# An antibody Fv against a VapC family toxin

The starting design is an antibody Fv that rests both of its chains against a type II toxin-antitoxin system VapC family toxin from Desulfobacter.

Target: MIFLDTCALLYYAFERKQLSFTATRKIEENDGFLISSISIWEIGIKIKKGKLNIPISLQEFISKLHQVHHFYILSIDEKIWMDSLNLVWDHRDPADRVIVASAGANHMELLTSDRIILDFYFKAVW

Starting design: VH: EVKLEESGGGLVQPGGSMKLSCAASGFTFNLVYMDWVRQSPEKGLEWVAEIENKKNNYAIHYAESVKGRFTVSRDDSKSSVYLQMNSLRAEDTGIYYCSGQSGFYWGQGTLVTVSA VL: QVVLTQSPGIMSASPGEKVTITCSASSSISYVYWFQQKPGTSPKLWIYSTSWLASGVPARFRGSGSGTSYSLTISRMEAEDAATYYCQQASSYPLTFGGGTKLEIK

Predicted starting complex, target first:
């Protein structure tokens, strides 16, 4: 099982050529994937602001994610919210903090191209 | 709702030049990388060139068969992508398609015929 | 560059038959795209990322595979499925297409 951040999810779904060699191998080696539900919100907001283009509706994308074998969208409970707030990390992006807290709580590798996350989360890979 | 419309094709002599245009609408053009793909009876579908978006520094990639002869460019303010073709050869004959976002978007194509 | 070999080049199928089209890569790749093309029209994305059906593609279509071996399957052939199908790899530059499989209805 491997956790994906929002950008890695979008590359996996629509732009696999943007995956690094290591990221591609990690996707092939794992039998399942997790994302935080905050990635859905992040995608929706970026589309609304004109900062992201995807070729299908967000609703259709979620429907297709549910059809992927061993693909899980994790809820955010109060424990994960508190974990995200308590990260000793000066990075303020709420989505990044929730994603890292979720991957950490599950002791998982996190697939991300974001250098700020790679420098902080010891199980982040790209 | 998405529309890509190629133009500029036609008949040209070997060694000649031609510029193709592709006008886009119905999506956020400046966020999407764009490709040129050509088709002929002999070779089928053949990727020609790609130009990435501004976030990826407009990085450009060419098929080996067209390097040094073709130049891809884009104008985000006009939602347009271009293909300048120089030193044309008979084997460049085909239908040229503008394509976006890994083939999610396709135009109708414009015919290029290179013949003496 | 990665060479994609499609098999068969041409085939016919009766309505209701199961159809399988294969795409073999000369070296290991991570995924393929499949395009459908009918005469006089541009290619249409049919299956992306190996197994994800494009919008409006009927559920009788399935994509699968990994490494060097990929396939497009139609569980029950219908007349509207008659077309040419191309696989494409985009794991590495240059991007390459298979030679196509022309699927005809009997």
């Amino acid at each position: 099982m491997i956790f994906l951040d929002t950008c890695a999810l979008l590359y996996y779904a629509f732009e696999r050529k943007q995956l690094s060699f290591t990221a591609t191998r990690k996707i092939e080696e794992n039998d399942g994937f997790l994302i935080s539900s905050i990635s859905i919100w992040e995608i929706g907001i970026k589309i609304k602001k004109g900062k992201l283009n995807i070729p299908i509706s967000l609703q259709e994308f979620i429907s297709k994610l549910h059809q992927v074998h061993h693909f899980y969208i994790l809820s955010i409970d109060e424990k994960i919210w508190m974990d995200s707030l308590n990260l000793v990390w000066d990075h303020r992006d709420p989505a990044d903090r929730v994603i890292v807290a979720s991957a950490g709580a599950n002791h998982m590798e996190l697939l991300t191209s974001d250098r700020i996350i790679l420098d902080f989360y010891f199980k982040a890979v790209w | 709702e998405v529309k890509l419309e190629e133009s500029g094709g036609g008949l040209v002599q070997p060694g000649g030049s031609m510029k193709l245009s592709c006008a886009a609408s119905g999506f956020t053009f400046n966020l999407v990388y764009m490709d040129w793909v050509r088709q002929s009876p002999e070779k089928g579908l053949e990727w020609v060139a790609e130009i990435e978006n501004k976030k990826n520094n407009y990085a450009i990639h060419y098929a080996e068969s067209v390097k040094g002869r073709f130049t891809v460019s884009r104008d985000d303010s006009k939602s347009s992508v271009y293909l300048q073709m120089n030193s044309l050869r008979a084997e460049d004959t085909g239908i040229y398609y503008c394509s976006g976002q890994s083939g999610f978007y396709w135009g109708q194509g414009t015919l290029v015929t290179v013949s003496a | 560059q990665v060479v994609l070999t499609q098999s068969p080049g041409i085939m016919s199928a009766s309505p209701g038959e199961k159809v399988t089209i294969t795409c073999s890569a000369s070296s290991s790749i991570s995924y393929v795209y499949w395009f459908q093309q009918k005469p006089g029209t541009s290619p249409k994305l049919w299956i992306y990322s190996t197994s994800w059906l494009a919008s409006g593609v009927p559920a009788r279509f399935r994509g699968s595979g990994s490494g060097t071996s990929y396939s497009l399957t139609i569980s029950r052939m219908e007349a509207e499925d008659a077309a040419t199908y191309y696989c494409q790899q985009a794991s590495s530059y240059p991007l390459t297409f298979g030679g196509g499989t022309k699927l005809e209805i009997k």

HC and LC mark the binder's heavy and light chains, each numbered sequentially rather than by an antibody scheme, and residues without a prefix are the target's. HC CDR-H1 and CDR-H3 lie along the loop from K51 to P55. Both chains meet the stretch from Y12 to K17, and LC CDR-L2 reaches the helix carrying E60, F61 and K64. All the structures here are computed, and each outcome is a prediction drawn from the modelled interface, with nothing measured.

## CDR-L2 and the heavy chain's polar contacts

The first variant is LC W52→Y. This CDR-L2 tryptophan lies against Y12, A13, F61, K64, L65 and V68, a largely nonpolar patch formed by helices. The edit is expected to hurt badly. The complex can no longer be modelled reliably, perhaps because a single ring cannot cover the surface that the indole spans.

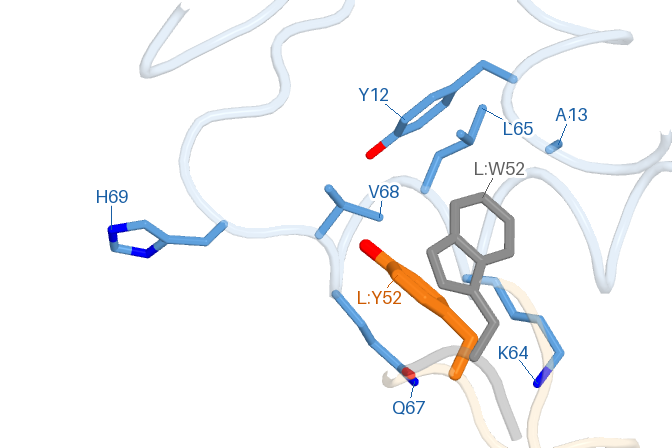
LC W52→Y laid onto the earlier pose near Y12, A13, K64, L65 and V68, with the old side chain gray, the new one orange and target residues blue. Each close-up shows one of several predicted models, with close polar atoms joined by dashes; only those that persist from model to model count as bonds in the text.

HC E50→D shortens a CDR-H2 side chain that forms a salt bridge with K17. This is expected to make no real difference, and the starting design remains the running best. Aspartate keeps the bridge, while hydrogen bonds appear from HC E52 to Q18 and from HC S102 to the F14 backbone. The flexible lysine can probably reach a carboxylate at either length.

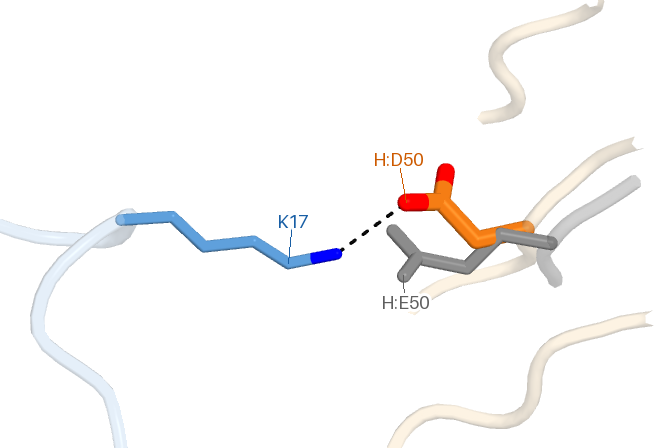
HC E50→D beside K17.

Back in CDR-L2, LC S49→R replaces a serine that hydrogen-bonds to the backbone of A13. It is expected to hurt severely. No dependable binding arrangement emerges, and I suspect that a site so close to the target's main chain has no room for arginine.

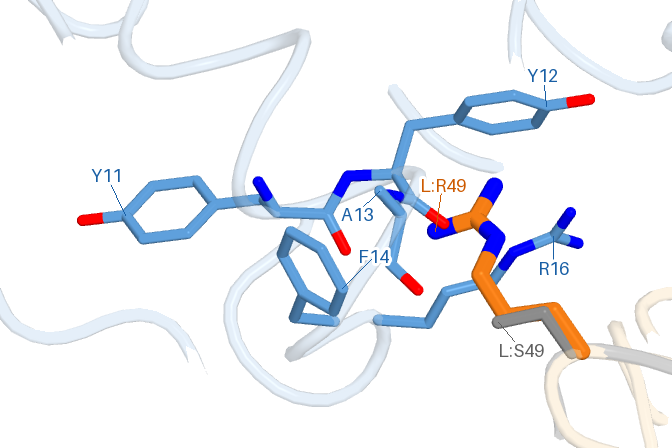
LC S49→R laid onto the earlier pose, with Y11, Y12, A13, F14 and R16.

HC Y105→L changes the CDR-H3 tyrosine that hydrogen-bonds to N53 and leans on P55. Here the edit is expected to hurt a great deal, and the Fv's placement becomes uncertain. Leucine offers neither a hydroxyl nor a flat face for the proline, and either loss could matter.

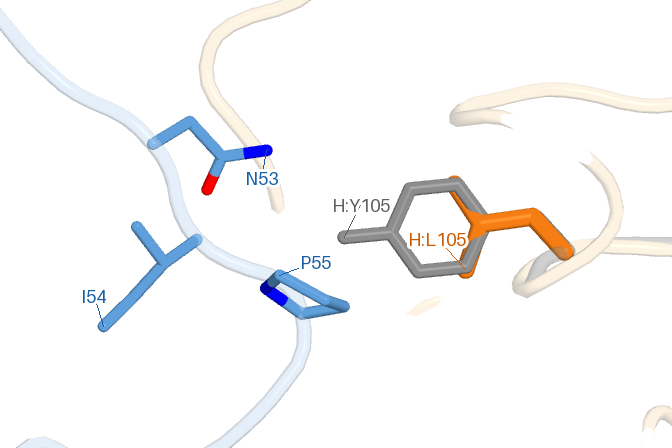
HC Y105→L next to N53, I54 and P55.

LC W52→V puts a small, branched side chain in place of the tryptophan that covers the patch from Y12 and A13 to V68. Like tyrosine, valine is expected to hurt badly and yields no trustworthy model of the complex. Together they suggest that neither aromatic nor nonpolar character is enough without the indole's size and shape.

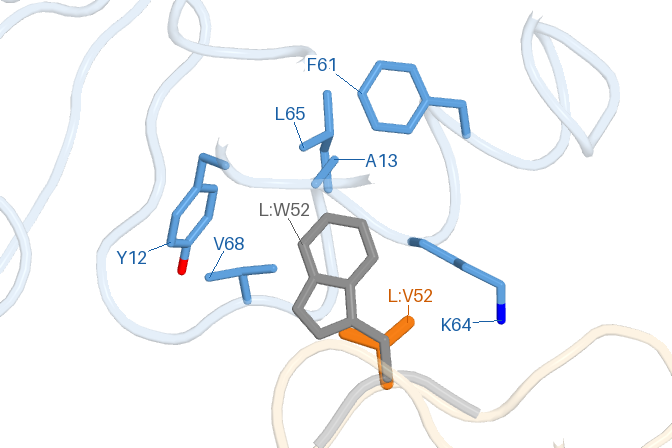
LC W52→V laid onto the earlier pose, with Y12, A13, F61, K64, L65 and V68.

## The heavy chain around P55 and K17

HC Q101→F alters a CDR-H3 glutamine that touches P55 and hydrogen-bonds to N53, including its backbone. The edit is expected to help, and this variant becomes the running best. Phenylalanine gives up those bonds and lies against E15, N53, I54 and P55, while the contacts of HC Y33 with E15 and LC W52 with L65 drop away. Burying more surface against the loop seems to be worth more than the amide's hydrogen bonds.

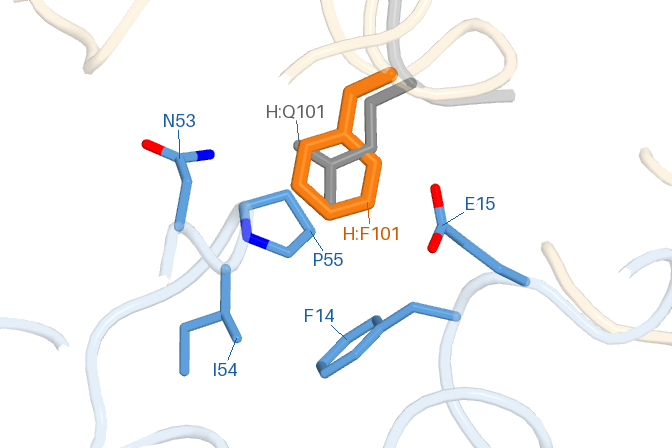
HC Q101→F among F14, E15, N53, I54 and P55.

Next comes HC Y33→D in CDR-H1, where the tyrosine in the running best rests against K17 and hydrogen-bonds to Q18. Aspartate is expected to help, and it is carried forward with HC F101. It forms a salt bridge to K17, joining HC E50 at that lysine. It also sits near the negative charge of E15, but the attraction apparently outweighs the repulsion.

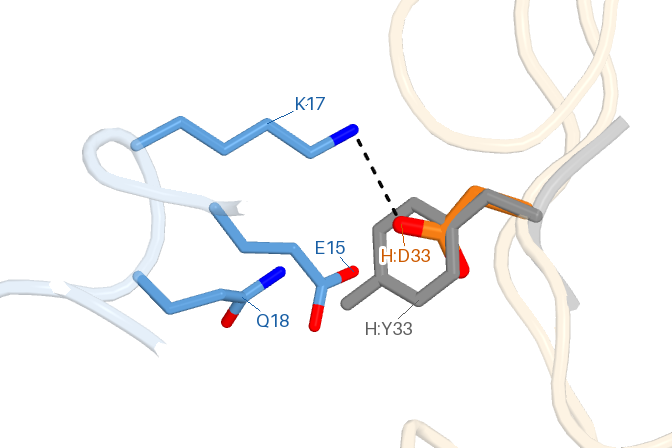
HC Y33→D with E15, K17 and Q18.

## Hydrogen-bonding side chains on both chains

LC S55→D puts a carboxylate on CDR-L2 where serine hydrogen-bonds to E60. This is expected to hurt considerably. The bond gives way to neighbouring negative charges, with no new salt bridge to offset them, which is the likely cause. LC W52 also loses touch with Y12, and HC T28 loses its backbone hydrogen bond to N53.

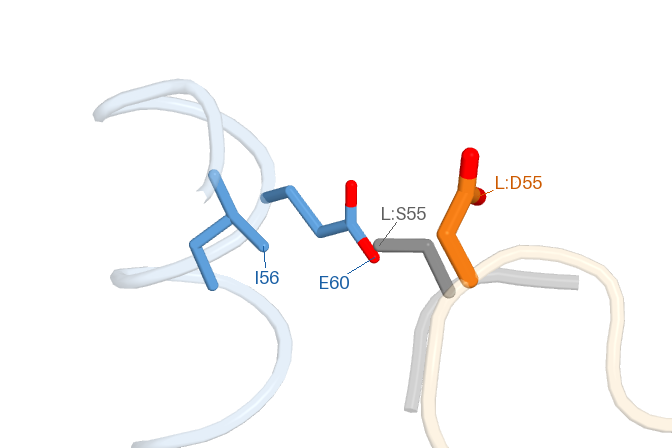
LC S55→D near I56 and E60.

In CDR-L1, LC Y33→R replaces a tyrosine that hydrogen-bonds to the backbone of F14. Arginine is expected to hurt greatly. It finds no lasting partner on the target, and although LC S49 gains a bond to the Y12 backbone, the HC T28 bond to N53 goes. The rigid ring probably holds the hydroxyl in position in a way that a flexible side chain cannot imitate.

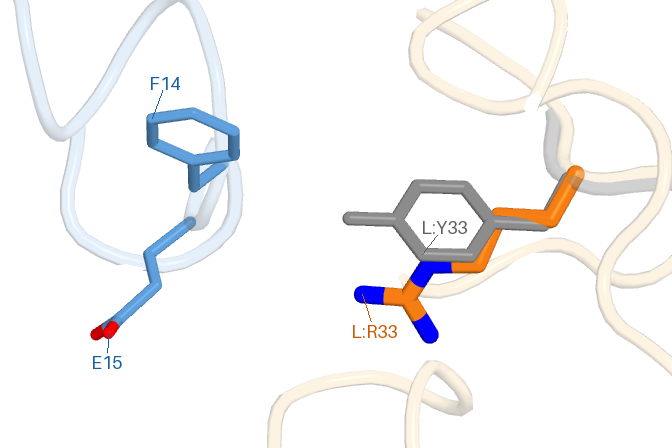
LC Y33→R alongside F14 and E15.

HC Y105→R returns to the tyrosine that bonds to N53 and covers P55. The edit is expected to hurt heavily, and again no credible complex is predicted. Arginine can donate hydrogen bonds and leucine is nonpolar, yet neither substitutes, so the site seems to need the ring, perhaps together with its hydroxyl.

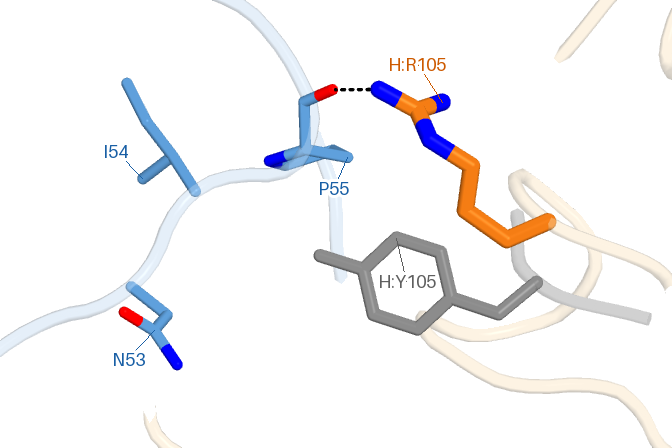
HC Y105→R with N53, I54 and P55.

## The stretch from F14 to K17, and the edge at E60

LC Y31→L edits a CDR-L1 tyrosine that lies along R16 and hydrogen-bonds to the K17 backbone. Leucine is expected to hurt. It keeps the R16 contact but lets go of K17. Elsewhere, HC E52 gains a bond to Q18, while HC T28 loses its bond to N53, HC F101 parts from E15 and LC Y48 from F14. This variant alone cannot say whether the ring or the hydroxyl is missed.

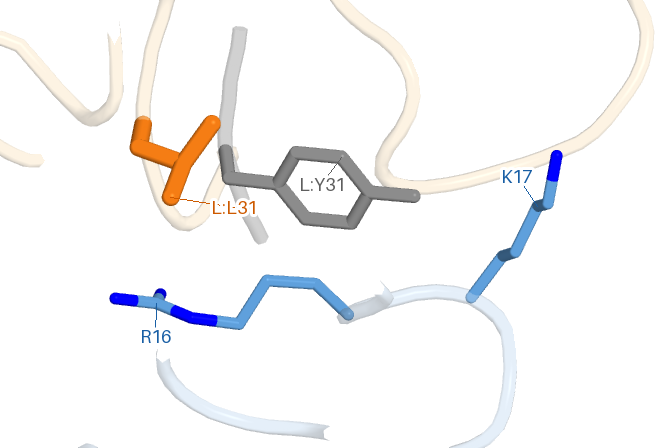
LC Y31→L next to R16 and K17.

HC F101→R swaps out the ring that, in the running best, touches F14, E15, N53, I54 and P55. The swap is expected to hurt. Arginine makes a salt bridge with E15, restores the hydrogen bonds to N53 and still meets P55, but the F14 and I54 contacts go, as does the HC T28 bond. Phenylalanine has now outdone both glutamine and arginine, which suggests that nonpolar coverage matters more here than polar pairing.

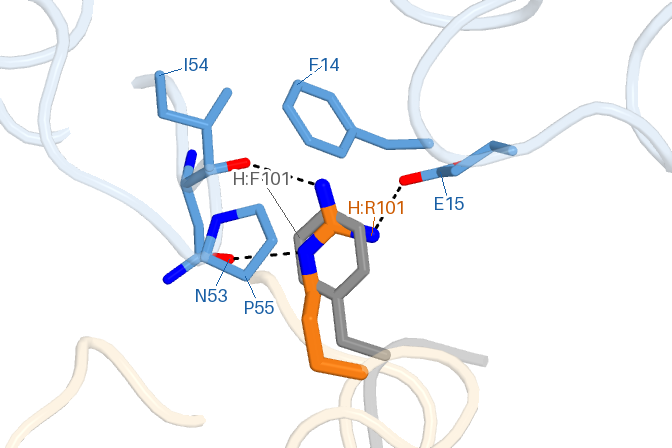
HC F101→R among F14, E15, N53, I54 and P55.

One position along CDR-H3, HC S102→D replaces a serine that only grazes F14 and K17. This edit is expected to hurt. The aspartate presses against K17 and forms a salt bridge with it, while lying near E15. HC D33 makes much the same trade and helps, so the contacts alone do not explain the difference. Possibly K17, already paired with HC D33 and HC E50, has little to offer another acid.

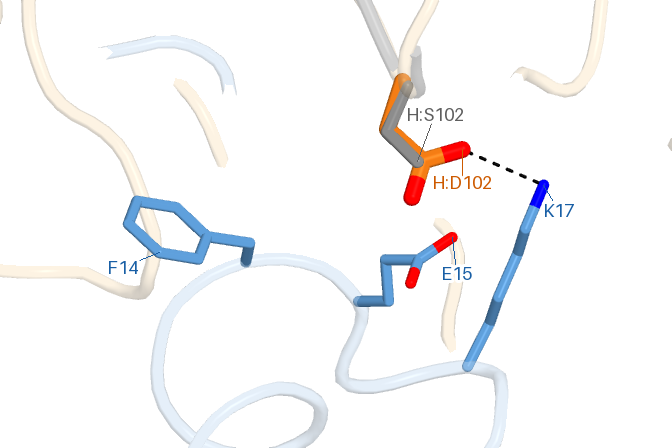
HC S102→D with F14, E15 and K17.

LC Y31→F removes just the hydroxyl from the tyrosine that meets R16 and bonds to the K17 backbone. It is expected to help, and the variant takes over as the running best. The hydrogen bond is gone, and the ring now rests against both R16 and K17. Since leucine also lacks that bond and fares worse than tyrosine, the useful feature is probably a flat aromatic face against these long side chains.

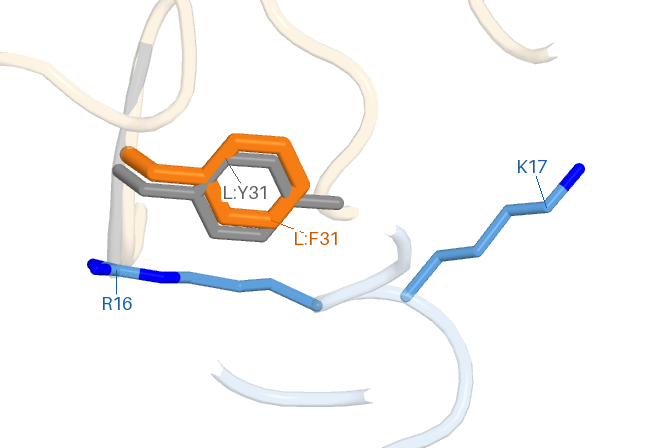
LC Y31→F beside R16 and K17.

LC S55→P changes the CDR-L2 serine that hydrogen-bonds to E60. Proline is expected to hurt, so the running best stands. It touches I56 but cannot donate a bond to E60, and the HC T28 bond to N53 is lost as well. Both replacements tried here forfeit the E60 bond, which points to a need for a donor, though proline may also constrain the loop.

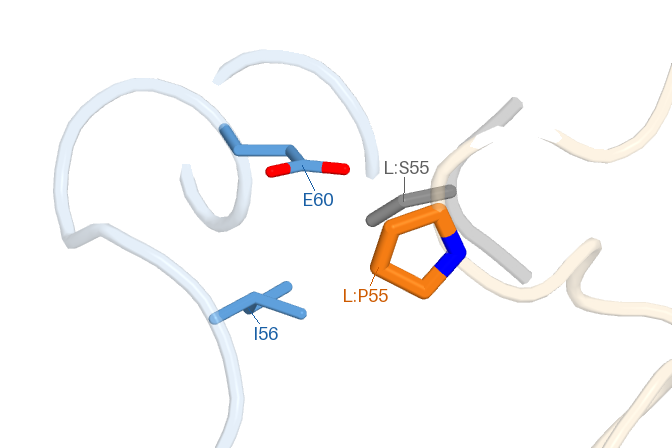
LC S55→P near I56 and E60.

## The whole interface

The best design overall carries HC Q101→F + HC Y33→D + LC Y31→F. It is predicted to be far better than the starting design, and its interface is modelled with confidence. In this model HC F101 settles against F14 and P55, and LC S49 also touches R16.

Final design: VH: EVKLEESGGGLVQPGGSMKLSCAASGFTFNLVDMDWVRQSPEKGLEWVAEIENKKNNYAIHYAESVKGRFTVSRDDSKSSVYLQMNSLRAEDTGIYYCSGFSGFYWGQGTLVTVSA VL: QVVLTQSPGIMSASPGEKVTITCSASSSISFVYWFQQKPGTSPKLWIYSTSWLASGVPARFRGSGSGTSYSLTISRMEAEDAATYYCQQASSYPLTFGGGTKLEIK

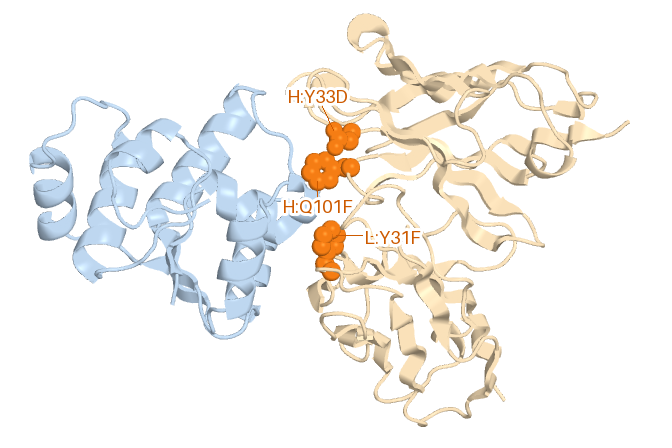
The whole final complex, with the target pale blue, the binder pale orange and the side chains that differ from the start as orange spheres.

The predictions favor aromatic side chains over much of this site: tryptophan at LC 52 on the patch around Y12, F61 and V68, phenylalanine at HC 101 against F14 and P55, and phenylalanine at LC 31 along R16 and K17. They favor tyrosine at HC 105 and LC 33, where it bonds to N53 and the F14 backbone respectively. HC L31, HC V32, HC F104 and LC Y48 add further surface contact, but are untested.

Among the polar positions, the predictions favor aspartate at HC 33 and either acid at HC 50 to pair with K17. Small hydrogen-bonding serines suit LC 49, by the A13 backbone, and LC 55, by E60. They argue against shrinking the tryptophan, trading rings for leucine or arginine, putting arginine at LC 49 or proline at LC 55, and adding an acid beside E60 or at HC 102. On this target, a new salt bridge is not in itself enough to improve predicted binding.